# Reshaping an antibody against formate dehydrogenase subunit delta

The target, formate dehydrogenase subunit delta from Halomonadaceae: MALQQDEHLVRMVNQIAANLGGGRDEVQAVESIRNHVEKFWARSMKQRLIASLAKDDNELAPLARLATQQLAERQAQKER

The starting antibody Fv: VH: QVQLQQSGPELVRPGVSVKISCKGSGHTSKYSPIHWVRQSHVKSLEWIGVIVLFVGLTNYNQRFKGKATMTVDKSSSTAYLELARLTSEDSAIYYCSRLDSDSRRRLRYWGQGTTLTVSS VL: DIMLTQSPLSLPVSLGDQASISCRSSQGLQSSSGIYKLEWYLQKPGQSPKLLIYKLSNRVSGVPDRFSGSGSGTDFILKISRVEAEDLGVYYCFQTFSDPYTFGGGTKLEIK

Backbone model:
Amino acid sequence: MALQQDEHLVRMVNQIAANLGGGRDEVQAVESIRNHVEKFWARSMKQRLIASLAKDDNELAPLARLATQQLAERQAQKER
Amino acid sequence: QVQLQQSGPELVRPGVSVKISCKGSGHTSKYSPIHWVRQSHVKSLEWIGVIVLFVGLTNYNQRFKGKATMTVDKSSSTAYLELARLTSEDSAIYYCSRLDSDSRRRLRYWGQGTTLTVSS
Amino acid sequence: DIMLTQSPLSLPVSLGDQASISCRSSQGLQSSSGIYKLEWYLQKPGQSPKLLIYKLSNRVSGVPDRFSGSGSGTDFILKISRVEAEDLGVYYCFQTFSDPYTFGGGTKLEIK
């Protein structure tokens, strides 16, 4: 089901955030998470992760949310 | 805090289009979703869709595709709802809504509503 | 679409009474992480709706503790332990589990 697949992507990025965020300043952590997703996630997975920002009650962890916002901003700038 | 100011009431003939604005003031996250909801006597509250301000990402209730178009003006922090080919069934109060960017408080702000009357 | 059916449609009370408002969903609203995607709103006459409770049972900051939300599966209840005049208006449940998001039809809490 599409909703459960999106929850899986959110869980994945939250796990990435937990792994890359520990012991770092916020800016470095957010960029590391965003860079990982940009490099390793399929285009469709990135688009579906970005779409989670339209959900008020998404379950993105704080650093994952910031990284996803950066991803969305970069995608929007690229399409201009 | 955040306040959402909507454009004034509209009285229009069937067949035309109307564009309703929702302007945020105060401190808000540029990524906070903005929802559009309408309220009529017949169907009560209906969710129209959501738009993310800075990036323009949209998700529409399928029932409103072709009827409603959501846009944003990033420079003025204003969201717009355009309604096309109006009929009397579109007469309702239209609201914009967004969650506080500081989610620890979980406050949801609503515009004052824009009354649309489509008279035959 | 997920249908939310509220009952009763009108609930007359005396001040100080307990009130219970039911919302039944046409399907479950619990995510795989266990979170219920159900909210409760109060709309007073001439005003915009106001969020009272999110994720089934969490009160928004400033909402009195006489409001409580509960439920499981497809059956959800908003309780007001001691109704005050400021509680009068129309209550709506709202689901964000599945697109499109949908509201219940409303329950009017009014004085006998």

The site joins an N-terminal helix (L3 to R11), a helical stretch from I50 to A54, the acidic loop that follows (K55, D56, D57, E59), and a later helix from Q69 to A76. Heavy CDR2 lies across the middle and later helices, light CDR1 reaches the N-terminal one, and both chains meet the loop.

Antibody residues carry H: or L: and are numbered sequentially along each chain; target residues have no prefix. Each step is compared with the baseline, the best design so far. All structures and outcomes here are computed predictions, and real binding may differ.

## Step 1: H:V55R and L:Y101F

H:V55 rests against A72, and L:Y101 grazes K55. With arginine and phenylalanine in their places, predicted recognition of the target is poorer, so the baseline stays. The arginine reaches along the helix to A76 and forms a salt bridge with E79, while H:L57 loses A51 and L:F101 makes no lasting contact. The new charge pair apparently does not repay these losses.

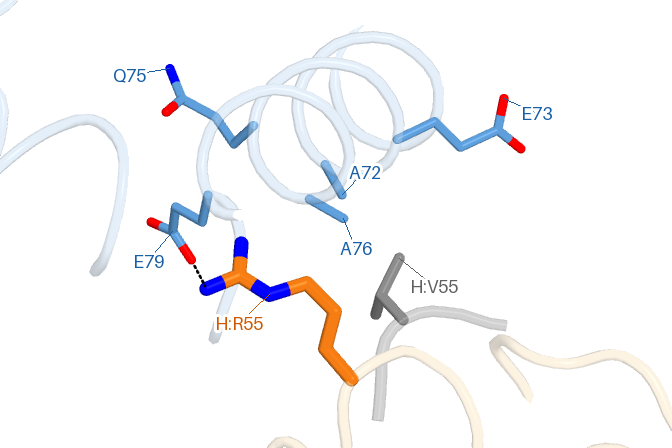
H:V55R near A72, A76 and E79, with the old side chain gray, the new one orange and target residues blue. Each close-up shows one of several predicted models, with close polar atoms joined by dashes; the description keeps to bonds found in a majority of the models.

## Step 2: H:L57A and L:S32V

H:L57 covers I50 and A51, while L:S32 hydrogen-bonds to E7 and R11. These swaps severely undermine the predicted interaction and are dropped. No reliable binding mode emerges. Trimming a hydrophobic contact while removing a hydroxyl may weaken both ends of the interface, but the blame cannot be divided.

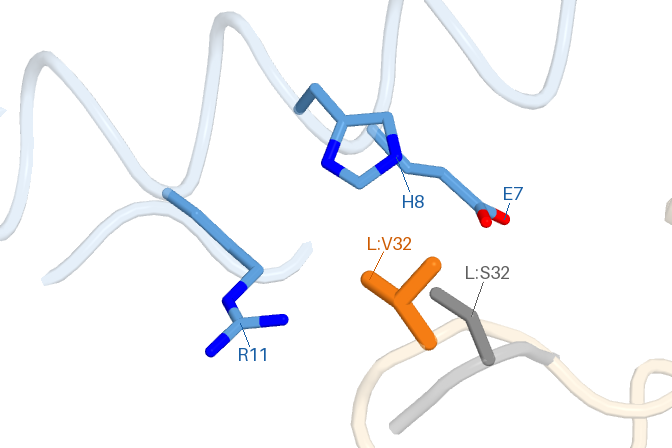
L:S32V with E7, H8 and R11.

## Step 3: H:P33F and H:L57R

H:P33 sits against A54, close to the patch under H:L57. This variant's predicted binding falls far short of the baseline, which stands. The antibody cannot be placed with any certainty. A bulky ring may crowd A54, and a charged arginine seems a poor partner for I50 and A51.

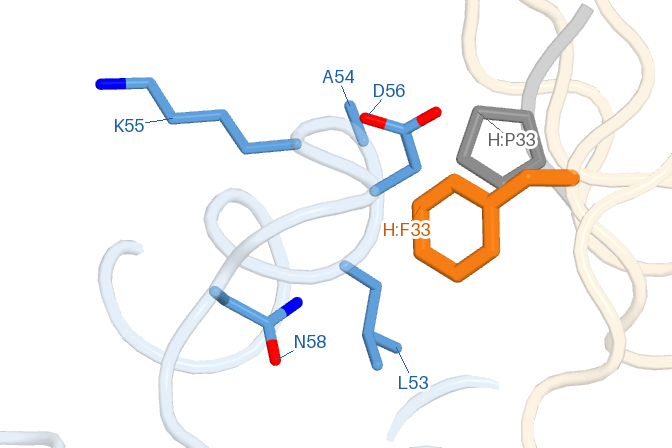
H:P33F with L53, A54, K55 and D56.

## Step 4: L:S32L

L:S32 bonds to E7 and R11 through its hydroxyl, and to E7 through its backbone too. In the leucine variant, predicted recognition improves, making it the new baseline. The backbone bond survives, and the side chain now lies against E7 and H8. Exposed hydrogen bonds compete with water, so covering this helix face may be worth more.

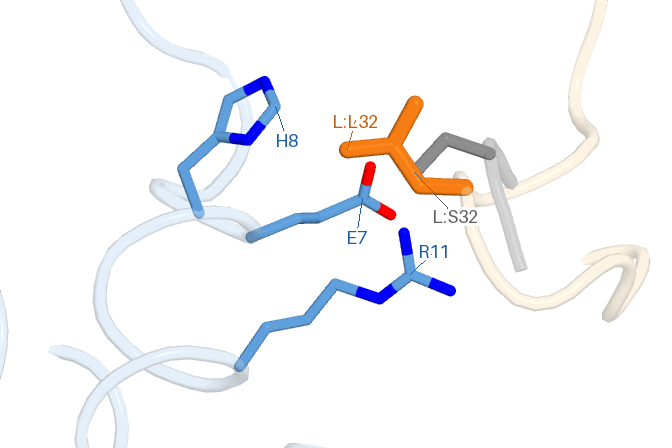
L:S32L with E7, H8 and R11.

## Step 5: H:V55I and L:F97Y

In this baseline H:V55 touches A72 and E73, and L:F97 has no persistent contact. The two swaps reinforce the predicted interaction, and both are kept. The tyrosine settles against L3, whereas the isoleucine only brushes L53 and A72. Covering L3 is a plausible source of the gain, though neither swap is tested alone.

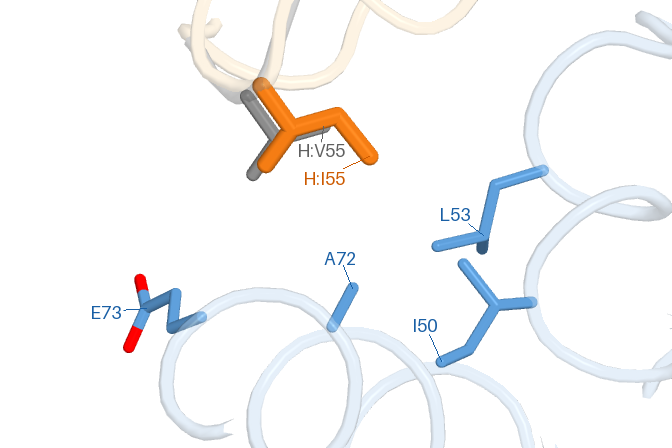
H:V55I with L53, A72 and E73.

## Step 6: H:P33S and L:Y97W

H:P33 contacts A54, and L:Y97 contacts L3. The variant's predicted binding underperforms the baseline by a wide margin, and it is discarded. Tryptophan spans L3 and E7, but serine leaves A54 and hardly reaches D56. Losing proline's contact and rigidity could be costly, as could accommodating the larger ring.

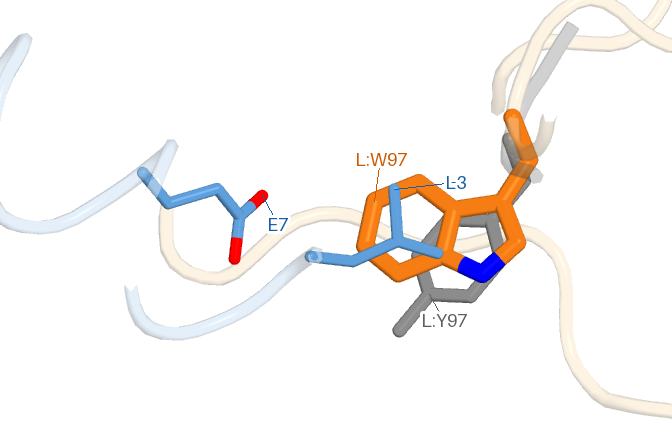
L:Y97W with L3 and E7.

## Step 7: H:Y31K and L:T96N

H:Y31 lies against Q69 and E73 and hydrogen-bonds to the latter; L:T96 has no stable partner. Predicted recognition is improved in this variant, which becomes the baseline. Lysine keeps the Q69 contact, and asparagine hydrogen-bonds to D57. Although H:K30 loses its salt bridge with E73, H:F54 gains Q69 and H:I55 gains E73 and A76. Removing the ring may let heavy CDR2 settle closer, or the new bond may be responsible.

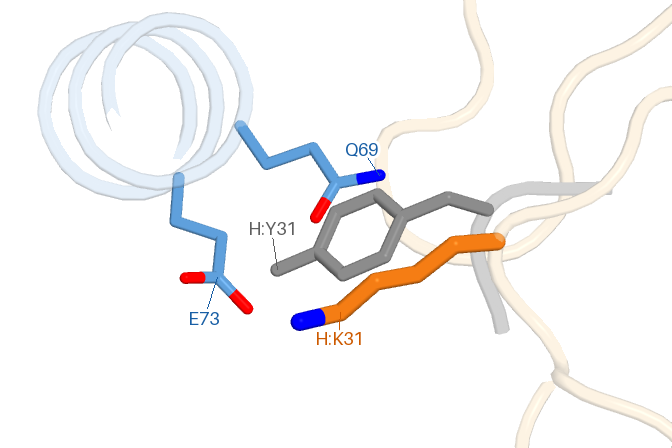
H:Y31K with Q69 and E73.

## Step 8: L:S31R and L:Y101F

L:S31 hydrogen-bonds to E59, and L:Y101 lightly touches K55. These swaps undermine the predicted interaction, so neither is retained. Arginine pairs with E7 but also approaches the like-charged K55. L:K37 loses its salt bridge with E59, and L:L32 loses H8, suggesting a disturbed light CDR1. L:Y101F again gives up its contact and may share the cost.

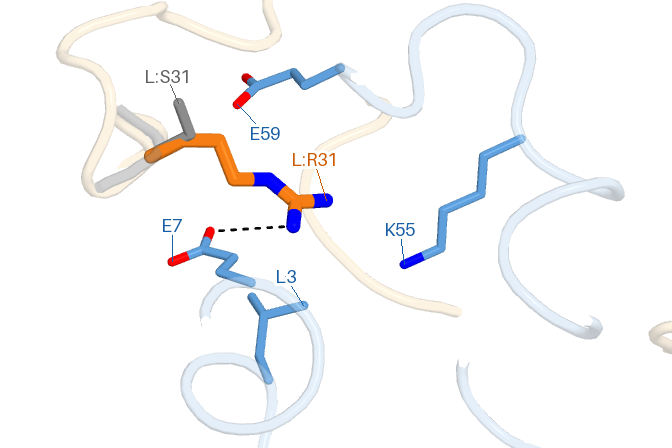
L:S31R with E7, K55 and E59.

## Step 9: H:K31R

H:K31 leans on Q69. The arginine variant's predicted binding roughly parallels the baseline, so lysine stays. Arginine adds a hydrogen bond to Q69 and a salt bridge with E73. These probably earn little once the cost of desolvating and ordering a long side chain is paid.

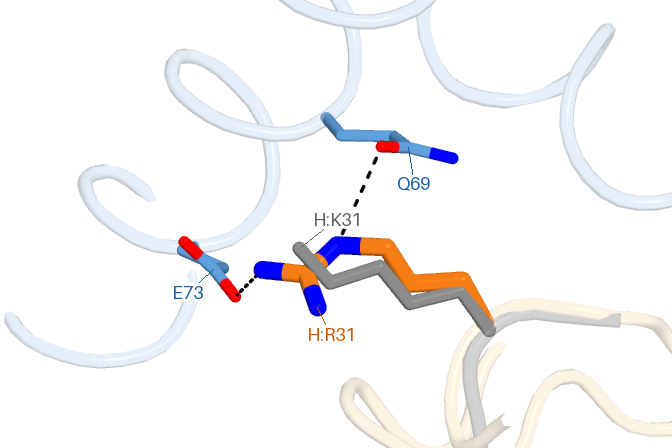
H:K31R with Q69 and E73.

## Step 10: H:F54I and H:R106S

H:F54 spans Q69 and E73, and H:R106 forms a salt bridge with D57. Predicted recognition is far poorer in this variant, and the baseline holds. The model finds no convincing arrangement of the complex. Giving up a broad aromatic surface and a charge facing the acidic loop may be too much at once.

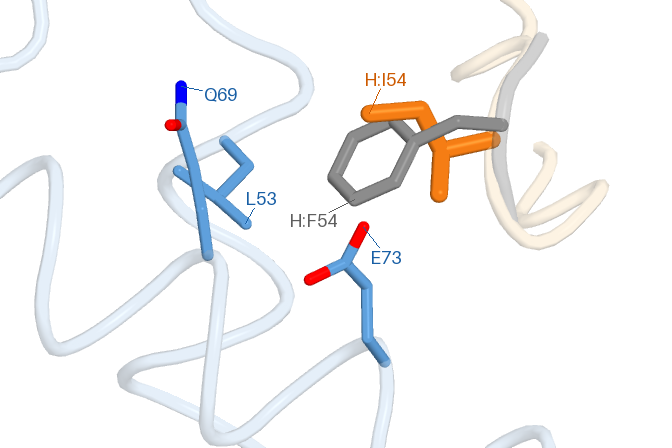
H:F54I overlaid on the baseline complex, with L53, Q69 and E73.

## Step 11: H:P33N

H:P33 rests on A54. With asparagine there, the predicted interaction is essentially undisturbed, and the swap is not adopted. Asparagine still touches A54 and hydrogen-bonds to D56 and to the backbone of L53 and A54. Elsewhere H:L57 gains I50 and L:Y97 makes a backbone bond to K55, while H:I55 loses A76. The bonds may merely offset the burial of an amide and the loss of proline's stiffness.

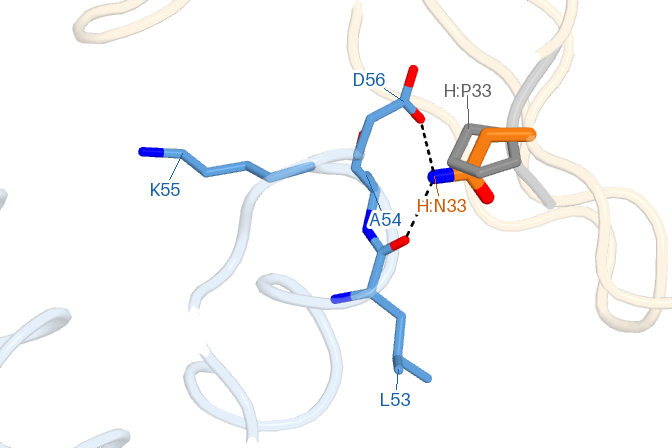
H:P33N with L53, A54 and D56.

## Step 12: H:P33N and H:L53T

The same replacement of H:P33, beside A54, now comes with one at H:L53, which makes no sustained target contact. The pair's predicted binding outperforms the baseline, and both swaps go forward. Asparagine bonds to D56 and the L53 backbone, H:V52 gains L53, and the I50 and K55 contacts of step 11 reappear. Since asparagine alone was neutral, threonine seems to matter in this combination. It has no steady contact either, so it may act through loop shape.

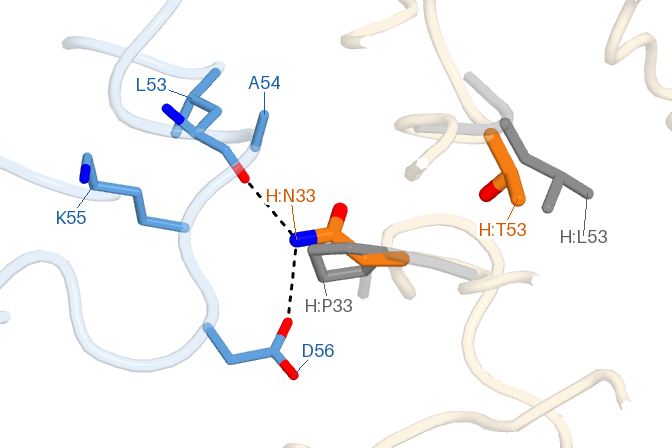
H:P33N and H:L53T with L53, A54 and D56.

## Step 13: H:V52A

H:V52 nestles against L53 and A54. Predicted recognition is poorer in the alanine variant, so valine stays. Alanine reaches only A54, and the losses spread: H:N33 lets go of D56, H:I55 of A76 and H:L57 of I50. New salt bridges to D56 and D57 do not compensate. Valine's bulk probably helps seat the surrounding residues.

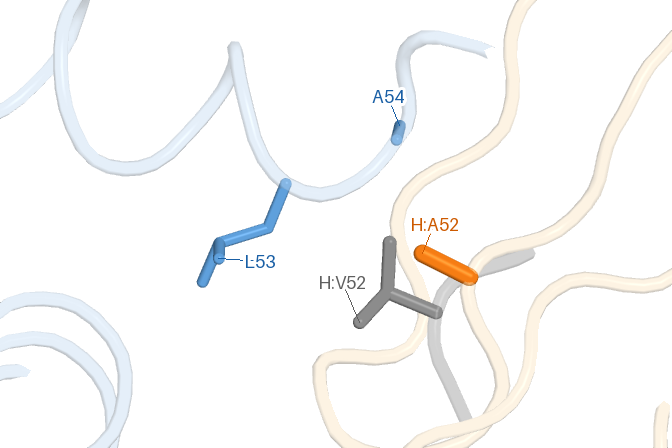
H:V52A with L53 and A54.

## Step 14: H:L57F and L:Y97L

H:L57 covers I50 and A51; L:Y97 touches L3 and bonds to K55 through its backbone. The swaps undermine the predicted interaction and are set aside. Phenylalanine shifts to A51 and A54, abandoning I50, while L:L97 keeps both of tyrosine's contacts. That hints at a poor fit for the ring, although leucine could also cover L3 less well.

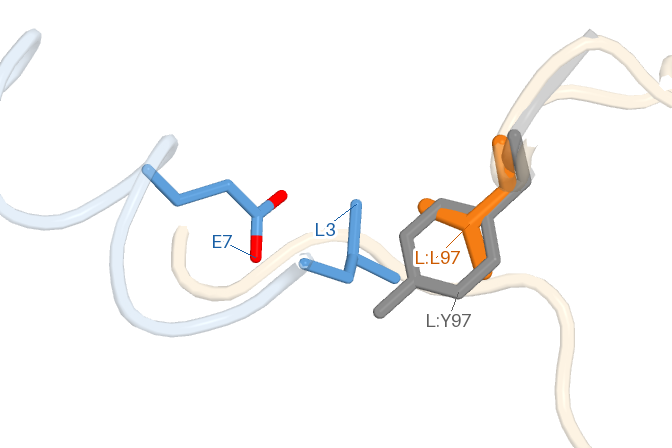
L:Y97L with L3 and E7.

## Step 15: H:R106Y and L:L32S

H:R106 pairs with D57, and L:L32 lies along Q4, E7 and H8. This variant's predicted binding about matches the baseline, which is retained. Serine restores its bonds to E7 and R11, and tyrosine skims D56 and D57. L:K37 and L:K55 form salt bridges with D57, perhaps standing in for the arginine. Given step 4, serine might have been expected to hurt; the contacts do not settle why the pair breaks even.

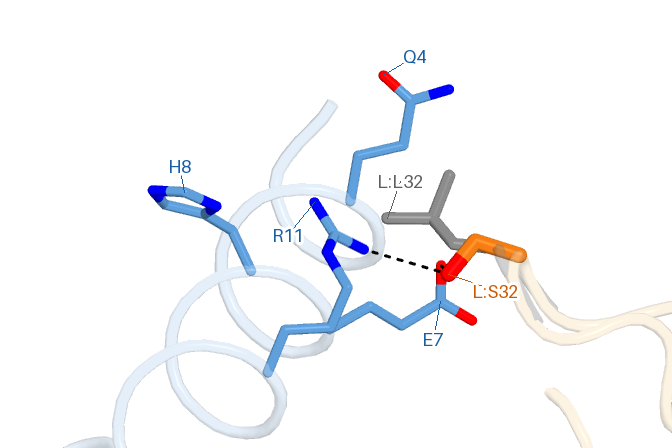
L:L32S with Q4, E7, H8 and R11.

## Step 16: H:L57G and H:R108M

H:L57 meets I50 and A51, and H:R108 forms a salt bridge with D56. Predicted recognition is poorer here, leaving the baseline unchanged. Glycine loses the patch and methionine scarcely touches D56. H:R106 picks up D56 and heavy CDR3 finds R65, apparently without making up the difference. Even glycine allows a defined complex, so shortening H:L57 may not explain all of step 2.

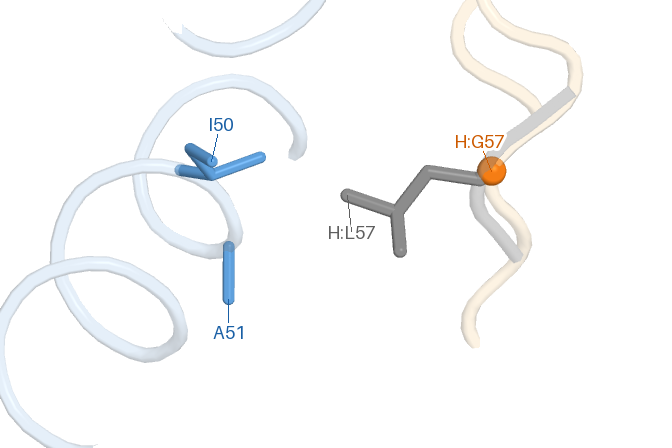
H:L57G with I50 and A51.

## Step 17: H:N33S and H:V52L

H:N33 bonds to D56 and the L53 backbone, while H:V52 contacts L53 and A54. The swaps weaken the predicted interaction, and neither is kept. Leucine preserves valine's contacts, but serine holds none, and H:R106 and L:K55 both release D57. Serine is probably too short to replace the amide, though the larger leucine may also displace its neighbours.

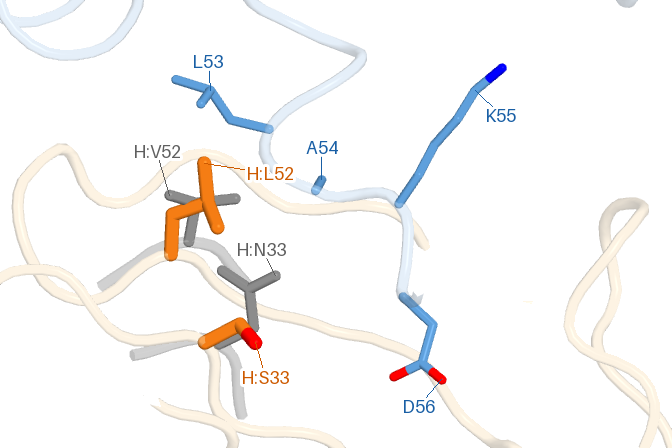
H:V52L and H:N33S with L53, A54 and D56.

## Step 18: H:F54I and L:L32P

H:F54 lies over Q69 and E73; L:L32 covers Q4, E7 and H8 and makes a backbone bond to E7. The variant's predicted binding greatly underperforms the baseline, and it is rejected. Isoleucine retains only Q69. Proline touches only E7 and loses the backbone bond, as expected of a residue without an amide hydrogen. Both variants containing H:F54I fare very badly, which suggests the ring matters, although each carries a second swap.

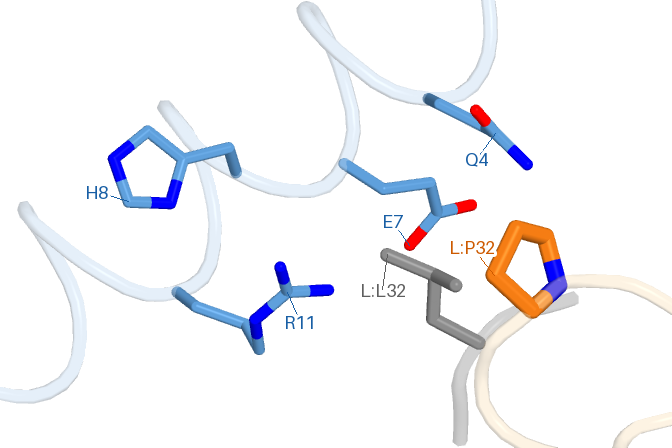
L:L32P with Q4, E7 and H8.

## The resulting design

The best design comes from step 12, and its predicted binding is far better than that of the start. It carries H:Y31K, H:P33N, H:L53T, H:V55I, L:S32L, L:T96N and L:F97Y.

Its sequence: VH: QVQLQQSGPELVRPGVSVKISCKGSGHTSKKSNIHWVRQSHVKSLEWIGVIVTFIGLTNYNQRFKGKATMTVDKSSSTAYLELARLTSEDSAIYYCSRLDSDSRRRLRYWGQGTTLTVSS VL: DIMLTQSPLSLPVSLGDQASISCRSSQGLQSLSGIYKLEWYLQKPGQSPKLLIYKLSNRVSGVPDRFSGSGSGTDFILKISRVEAEDLGVYYCFQNYSDPYTFGGGTKLEIK

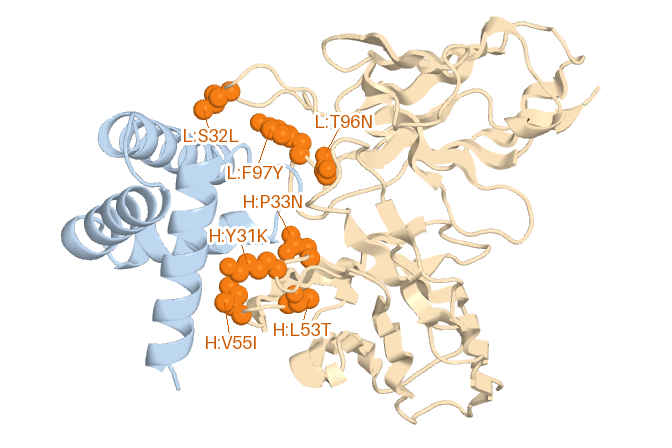
The final complex, with the target pale blue, the antibody pale orange and side chains that differ from the start as orange spheres.

## What this target wants

The predictions favor closely fitted nonpolar side chains over the helices: H:V52 on L53 and A54, H:L57 on I50 and A51, H:I55 on A72, E73 and A76, and an aromatic H:F54 across Q69 and E73. At the N-terminal helix they favor L:Y97 on L3, and a residue at L:32 that keeps the backbone bond to E7. Leucine wins there as a single swap, though serine can match it alongside H:R106Y.

Toward the acidic loop, they favor hydrogen-bond donors and positive charge. H:N33 (together with H:T53), H:H35 and H:R108 hold D56; H:R106 and L:K37 hold D57; and L:S31, L:S33 and L:K37 hold E59. Lysine and arginine serve about equally at H:31.

The predictions argue against shrinking H:V52 and, less certainly because the swaps came in pairs, against replacing H:F54, H:L57 or L:Y101, putting serine or phenylalanine at H:33, or putting valine or proline at L:32. Extra salt bridges alone bring no predicted gain in these variants, and those that displace existing contacts are best avoided.